Substitutions in a minibinder against Prevotellaceae RecX

The target was the regulatory protein RecX from Prevotellaceae, possibly a single domain of it. The site was a largely helical surface rich in arginine and lysine, with some acidic and nonpolar residues.

Target sequence: MTKDSFSPEKLYKRAASRCAQREYCRSEWARKFIEGGLTHAEAETLLNRLEAEGYIDEARYARAFVHDKTLYDRWGRFKTRQALALKGVGSEQIEAALAEIDEEAYYDTLKSLLQAKMKSVKADSAYELQQKLIRYAAGRGFEQDLIFKVLETEILQSGYCI

Starting binder, 79 residues: SLEDELEDLFDDIDDLFDDFQIEEPEGFFEELAELIQAFEFTEEQFEQLLALLGKRAGSLRNEQVERRVRQIVERHRRQ

The predicted pose of the binder on its target:
Amino acid sequence: MTKDSFSPEKLYKRAASRCAQREYCRSEWARKFIEGGLTHAEAETLLNRLEAEGYIDEARYARAFVHDKTLYDRWGRFKTRQALALKGVGSEQIEAALAEIDEEAYYDTLKSLLQAKMKSVKADSAYELQQKLIRYAAGRGFEQDLIFKVLETEILQSGYCI
Amino acid sequence: SLEDELEDLFDDIDDLFDDFQIEEPEGFFEELAELIQAFEFTEEQFEQLLALLGKRAGSLRNEQVERRVRQIVERHRRQ
């Protein structure tokens, strides 16, 4: 290998090859291009080419990210939104992706998480139990109004211990 | 090719650290160990791996992460 690792052509070809294998957001390739020795102007040019040729697409990235985090990591919207914002994805693309979440599945995910958490949590009172469950669900990024709704509708009505 | 496979591995590791820096996902160390274990390094390639890991783990400025990454590398070398 020569010092062509600074060559915009070589870095672009590598980026296109990787983008064919997984989704990347713009900021991820921005970092890789700068660390590969490109100036900011050179990196901007390559990022624009990646977008123009369809290798990266911020809306597509956001949709895939939301789908994966919701389905497999069981994150609530606030946590997913924060992560996408830190990756530099625009708020319009983030909110559009979050809007595609299946509300029934999202509700059922939270219900399942809280039911499972109830089995492992120790509490000396109903109030303490409720507070621990709220903190747990909030830490995973779920909305307070939804947490209260699920607790009231599914957990308290099921006659949980305490 | 083997050269392409090495480049993919280093990119996968680099991506894993990017994800960790922003998301701190569970299973980071297990996934890192699996990536490293799946590849048979020449001595030169192993030095390249160490340089990458040192740079990325050091940039996190977290002694616990650096120690655990070092343990993964040492465990692999003994096998």

No experimental measurements were used; all structures and binding effects are computational predictions. Each variant was built on and compared with the best design so far, called the template. Substitutions always refer to the binder.

1. E3->F and D15->E altered helix 1. E3 had no lasting target contact, whereas D15 formed salt bridges with target R18, R22 and K32 and hydrogen-bonded to target Y24. The predicted complex was far looser than the template's. No reliable binding mode emerged; glutamate's extra length may have spoiled the fit at position 15, although F3 could have contributed.

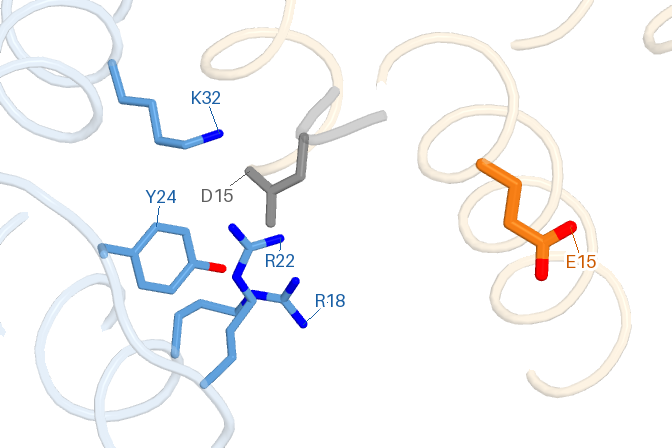
D15->E in the template's pose near target R18, R22, Y24 and K32, with the old side chain gray, the new one orange and target residues blue. These views use one predicted model apiece and draw its polar contacts as dashes; the text counts only contacts that most of the models share.

2. D8->E and D19->R also lay in helix 1. D8 paired with target R14 and R18, and D19 sat near the like-charged target E28. The binder was predicted to hold on more tightly, and this variant became the template. E8 kept the salt bridges, while R19 made no persistent contact. Relief of repulsion from E28 or glutamate's greater helix propensity could explain the gain.

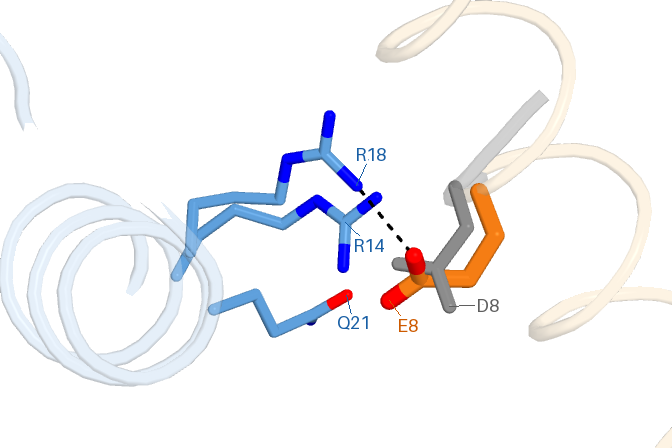
D8->E beside target R14, R18 and Q21.

3. E8->K reversed the charge facing target R14 and R18, and I22->F enlarged a loop residue resting against target A83, L86 and K87. Predicted binding got worse. K8 traded salt bridges for likely repulsion from R18. F22 additionally reached target W75, but binder E23 lost its packing against target F65, K69 and W75, so either substitution could have been costly.

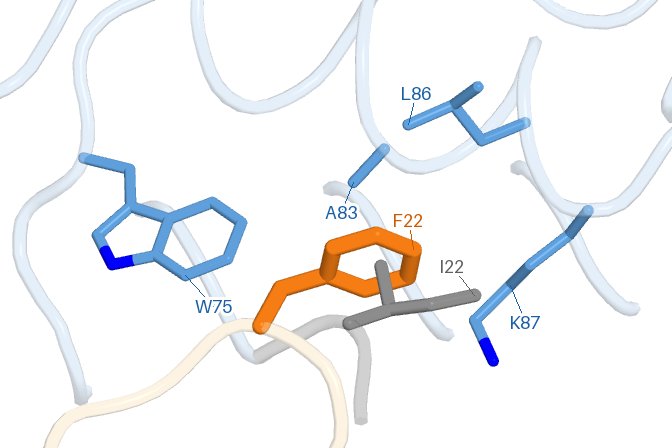
I22->F among target W75, A83, L86 and K87.

4. E7->S and E8->R replaced helix 1 acids that paired with target R14 and, for E8, also R18. Computed binding deteriorated. S7 only grazed R14 and R8 only grazed R18, suggesting that these arginines were better served by negative partners.

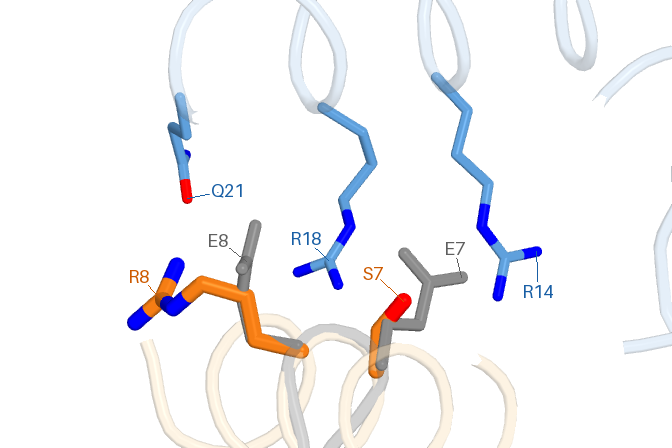
E7->S and E8->R near target R14, R18 and Q21.

5. E23->M was combined with V65->A. Loop residue E23 lay against target F65, K69 and W75 and formed salt bridges with K69 and K87; V65, in helix 4, had no regular target contact. The modelled complex was more stable, and both substitutions were carried forward. M23 merely brushed K69, and A65 stayed off the interface. Binder D18, however, gained packing against target R31 and a backbone hydrogen bond to target K87, and no longer crowded target E28. Binder R19 hydrogen-bonded to the backbone of target E23. This rearrangement may have outweighed the lost contacts.

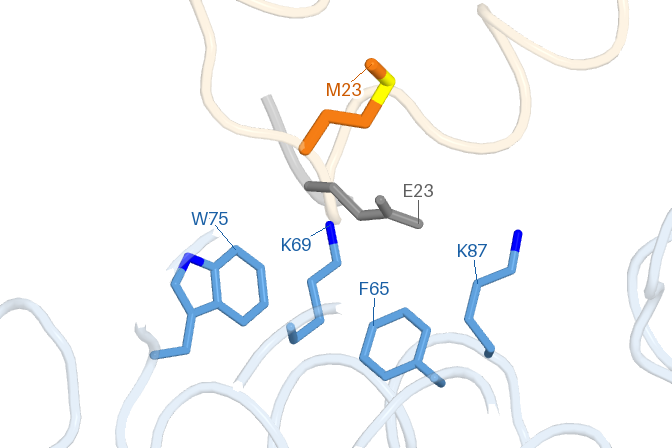
E23->M near target F65, K69, W75 and K87.

6. D14->Y and D15->S removed adjacent helix 1 charges. D14 paired with target R31 and K32, and D15 engaged target R18, R22, Y24 and K32. The variant fell far below the template in predicted binding. It could not be placed reliably, probably because neutral side chains left this basic cluster short of partners.

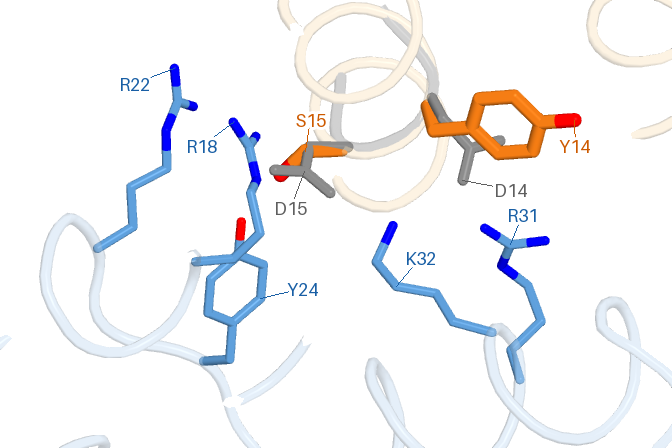
D14->Y and D15->S in the template's pose near target R18, R22, Y24, R31 and K32.

7. E8->D shortened an acid then paired with target R18, and R56->E reversed a helix 3 charge near target R31. The complex was predicted to be much looser. The binder shifted, D8 paired with target R14 and R18, E56 found no stable partner, and binder D18 lost a salt bridge to target K32. Since the starting design had accommodated D8, E56 was the likelier cause, though the contacts did not explain so large a drop.

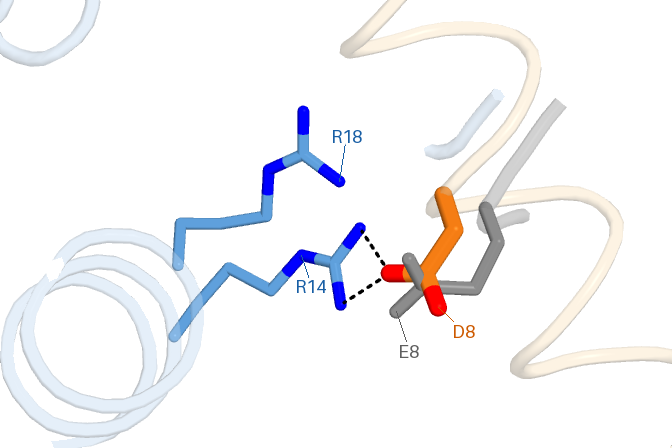
E8->D beside target R14 and R18.

8. D12->N neutralized a helix 1 partner of target R18, and D15->E lengthened the acid amid target R18, R22, Y24 and K32. The binder's expected hold was far weaker, and its position was unresolved. As in variant 1, glutamate may have fitted poorly at position 15, here alongside a lost charge.

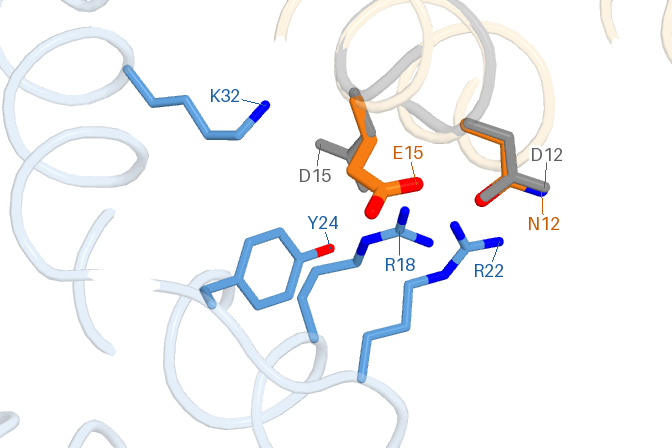
D12->N and D15->E in the template's pose near target R18, R22, Y24 and K32.

9. D11->E was paired with D12->N in helix 1. D11 formed a salt bridge with target R14 and leaned on target R18, the partner of D12. Predicted binding became much worse, with no dependable arrangement. Lengthening one acid and neutralizing its neighbour plausibly disrupted the fit around R18.

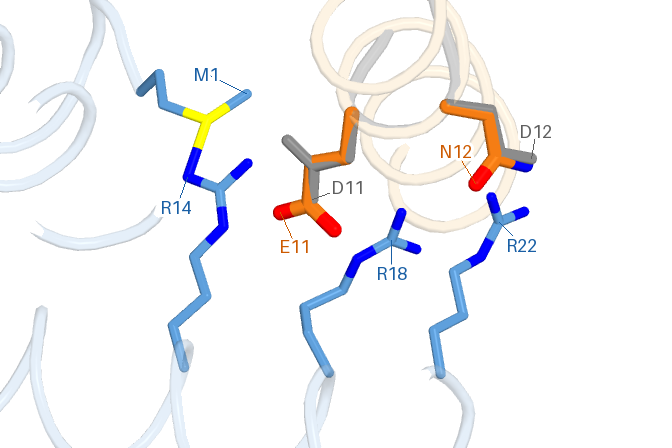
D11->E and D12->N in the template's pose near target R14, R18 and R22.

10. F46->W and R56->W placed tryptophans in helix 3. F46 had no sustained target contact, and R56 lay near the like-charged target R31. Computed binding improved, making this variant the template. Neither tryptophan engaged the target consistently. Binder E8 regained its salt bridge to target R14, while binder D18 exchanged target K32 for K87 and again approached E28. The benefit may have been indirect, through helix packing; removing the positive charge seemed insufficient by itself, given E56 in variant 7.

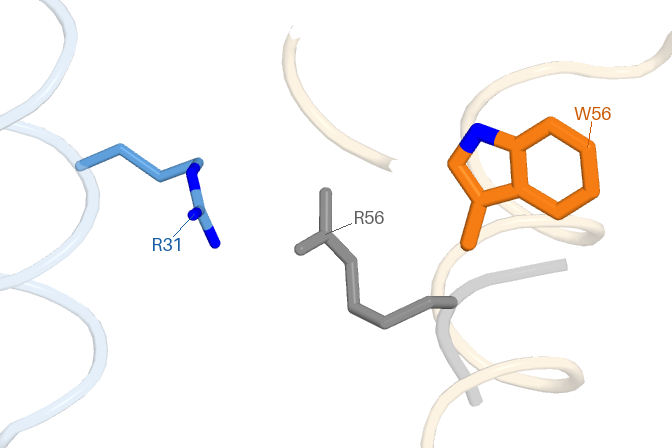
R56->W near target R31.

11. E7->R and D11->E changed residues flanking target R14: E7 rested against it, and D11 paired with it while touching target R18. The modelled complex was far less stable and had no well-defined geometry. R7 probably repelled R14, and E11 may again have been too long.

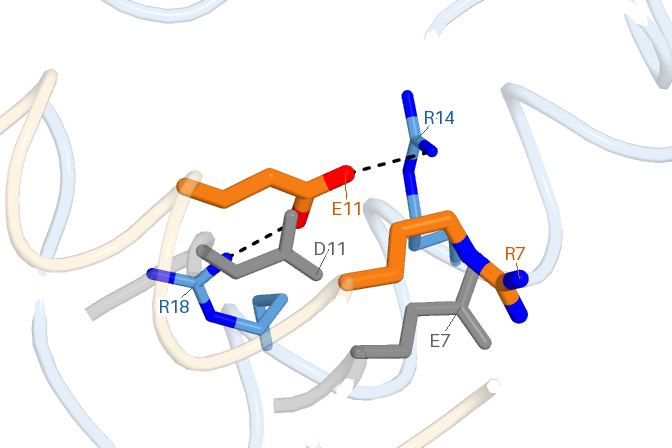
E7->R and D11->E near target R14 and R18.

12. D15->Q accompanied E24->S. D15 engaged target R18, R22, Y24 and K32; loop residue E24 touched target D73, hydrogen-bonded to W75 and paired with R140. The variant greatly underperformed the template in predicted binding. No trustworthy placement was found, perhaps because charge pairing was lost in separate parts of the site at once.

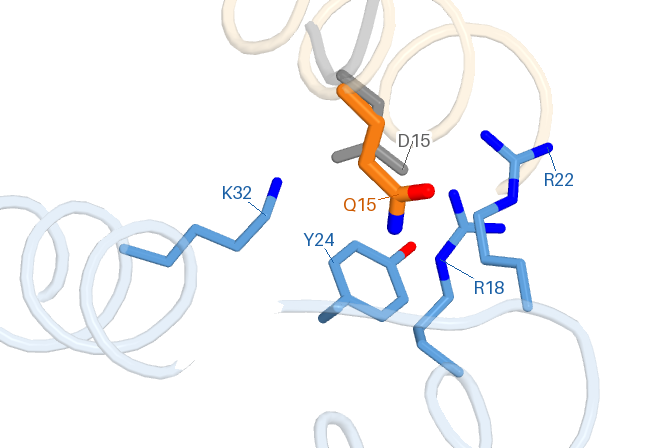
D15->Q in the template's pose near target R18, R22, Y24 and K32.

13. E7->D shortened the residue lying against target R14, and D11->T replaced the acid contacting target R14 and R18. The predicted complex was far looser, its arrangement uncertain. Threonine could not form the salt bridge and, being beta-branched, may also have weakened helix 1.

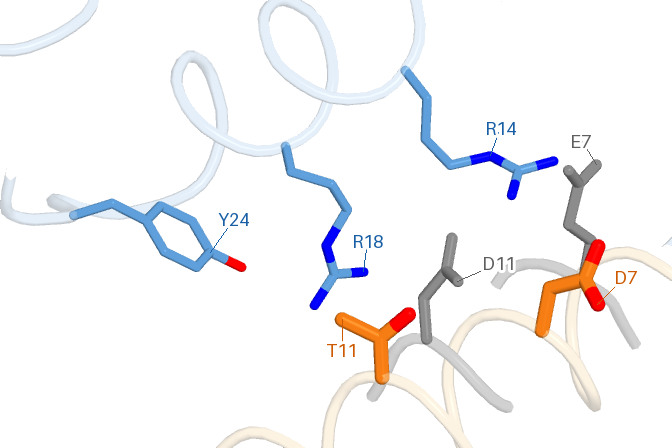
E7->D and D11->T near target R14, R18 and Y24.

14. D11->E and D15->P replaced aspartates a helical turn apart, which together contacted target R14, R18, R22, Y24 and K32. The binder was predicted to hold on much more loosely and lacked a settled position. Proline removed a charge and probably distorted the helix, adding to any misfit of E11.

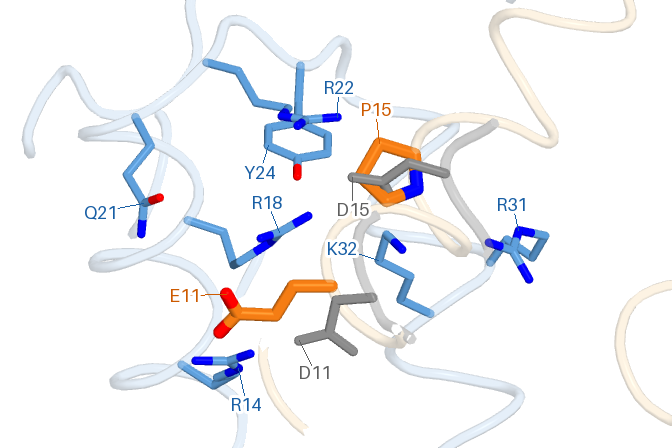
D11->E and D15->P in the template's pose near target R14, R18, R22, Y24 and K32.

15. R19->Q and I22->Q altered helix 1 and the following loop. R19 now paired with target E28 and hydrogen-bonded to the backbone of target E23, despite lying near target R22. I22 nestled against target F65, A83 and K87, with a backbone hydrogen bond to K69. Expected binding got far worse, and no convincing complex emerged. Losing a salt bridge and making a nonpolar contact polar could both have contributed.

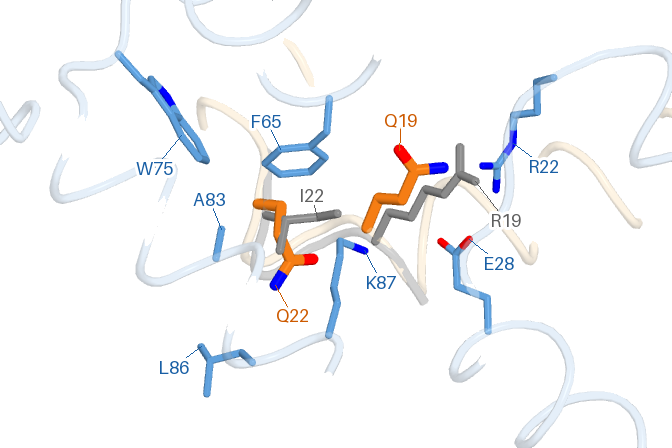
R19->Q and I22->Q near target E28, F65, A83 and K87.

16. D12->S removed an acid now paired with target R18 and R22, and R19->E reversed the charge facing target E28. Computed binding deteriorated sharply, leaving the orientation undetermined. E19 probably repelled E28, but the starting design had tolerated an acid there, which pointed to the loss of D12.

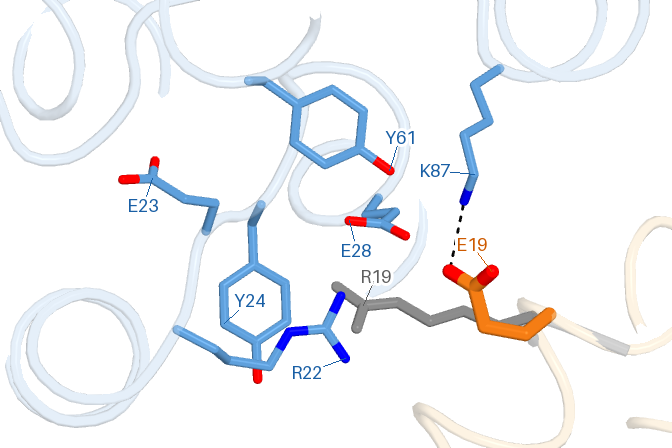
R19->E near target R22, E23, Y24 and E28.

17. D12->N neutralized the same partner of target R18 and R22, and I22->V trimmed the side chain against target F65, A83 and K87. The predicted complex was far less stable, without a credible binding mode. The missing charge at position 12 was again a plausible cause, although valine may also have packed less fully.

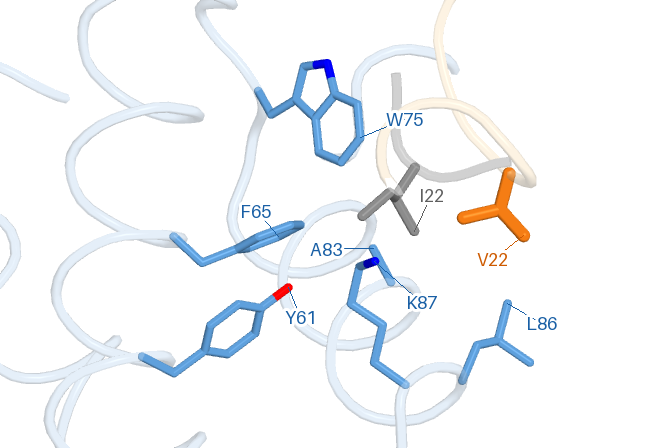
I22->V near target F65, W75, A83, L86 and K87.

The best design was variant 10, which carried D8->E, D19->R, E23->M, F46->W, R56->W and V65->A. It had a confidently modelled interface and was predicted to bind far better than the starting design.

Final sequence: SLEDELEELFDDIDDLFDRFQIMEPEGFFEELAELIQAFEFTEEQWEQLLALLGKWAGSLRNEQAERRVRQIVERHRRQ

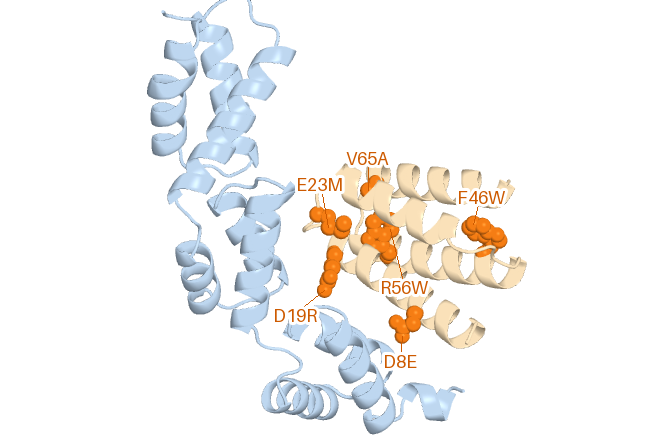
The final complex, with the target pale blue, the binder pale orange and side chains differing from the start as orange spheres.

Overall, the predictions favored an acidic face on binder helix 1, with E8, D11, D12, D14 and D15 meeting target R14, R18, R22, R31 and K32, and D18 reaching target R31 and K87. Every variant replacing D11, D12 or D15 fared far worse, even with glutamate at 11 or 15, suggesting that length mattered as well as charge. Because substitutions always came in pairs, individual effects remained inferences.

Beyond these acids, the favored binder placed R19 opposite target E28, nonpolar I22 against target F65, A83 and K87, E24 by target W75 and R140, and K55 opposite target E35. Methionine at 23, tryptophans at 46 and 56 and alanine at 65 accompanied predicted gains with little direct contact. The predictions argued against positive charges at binder positions 7 and 8, neutralizing or lengthening the central aspartates, proline in helix 1 and, tentatively, an acid at position 56.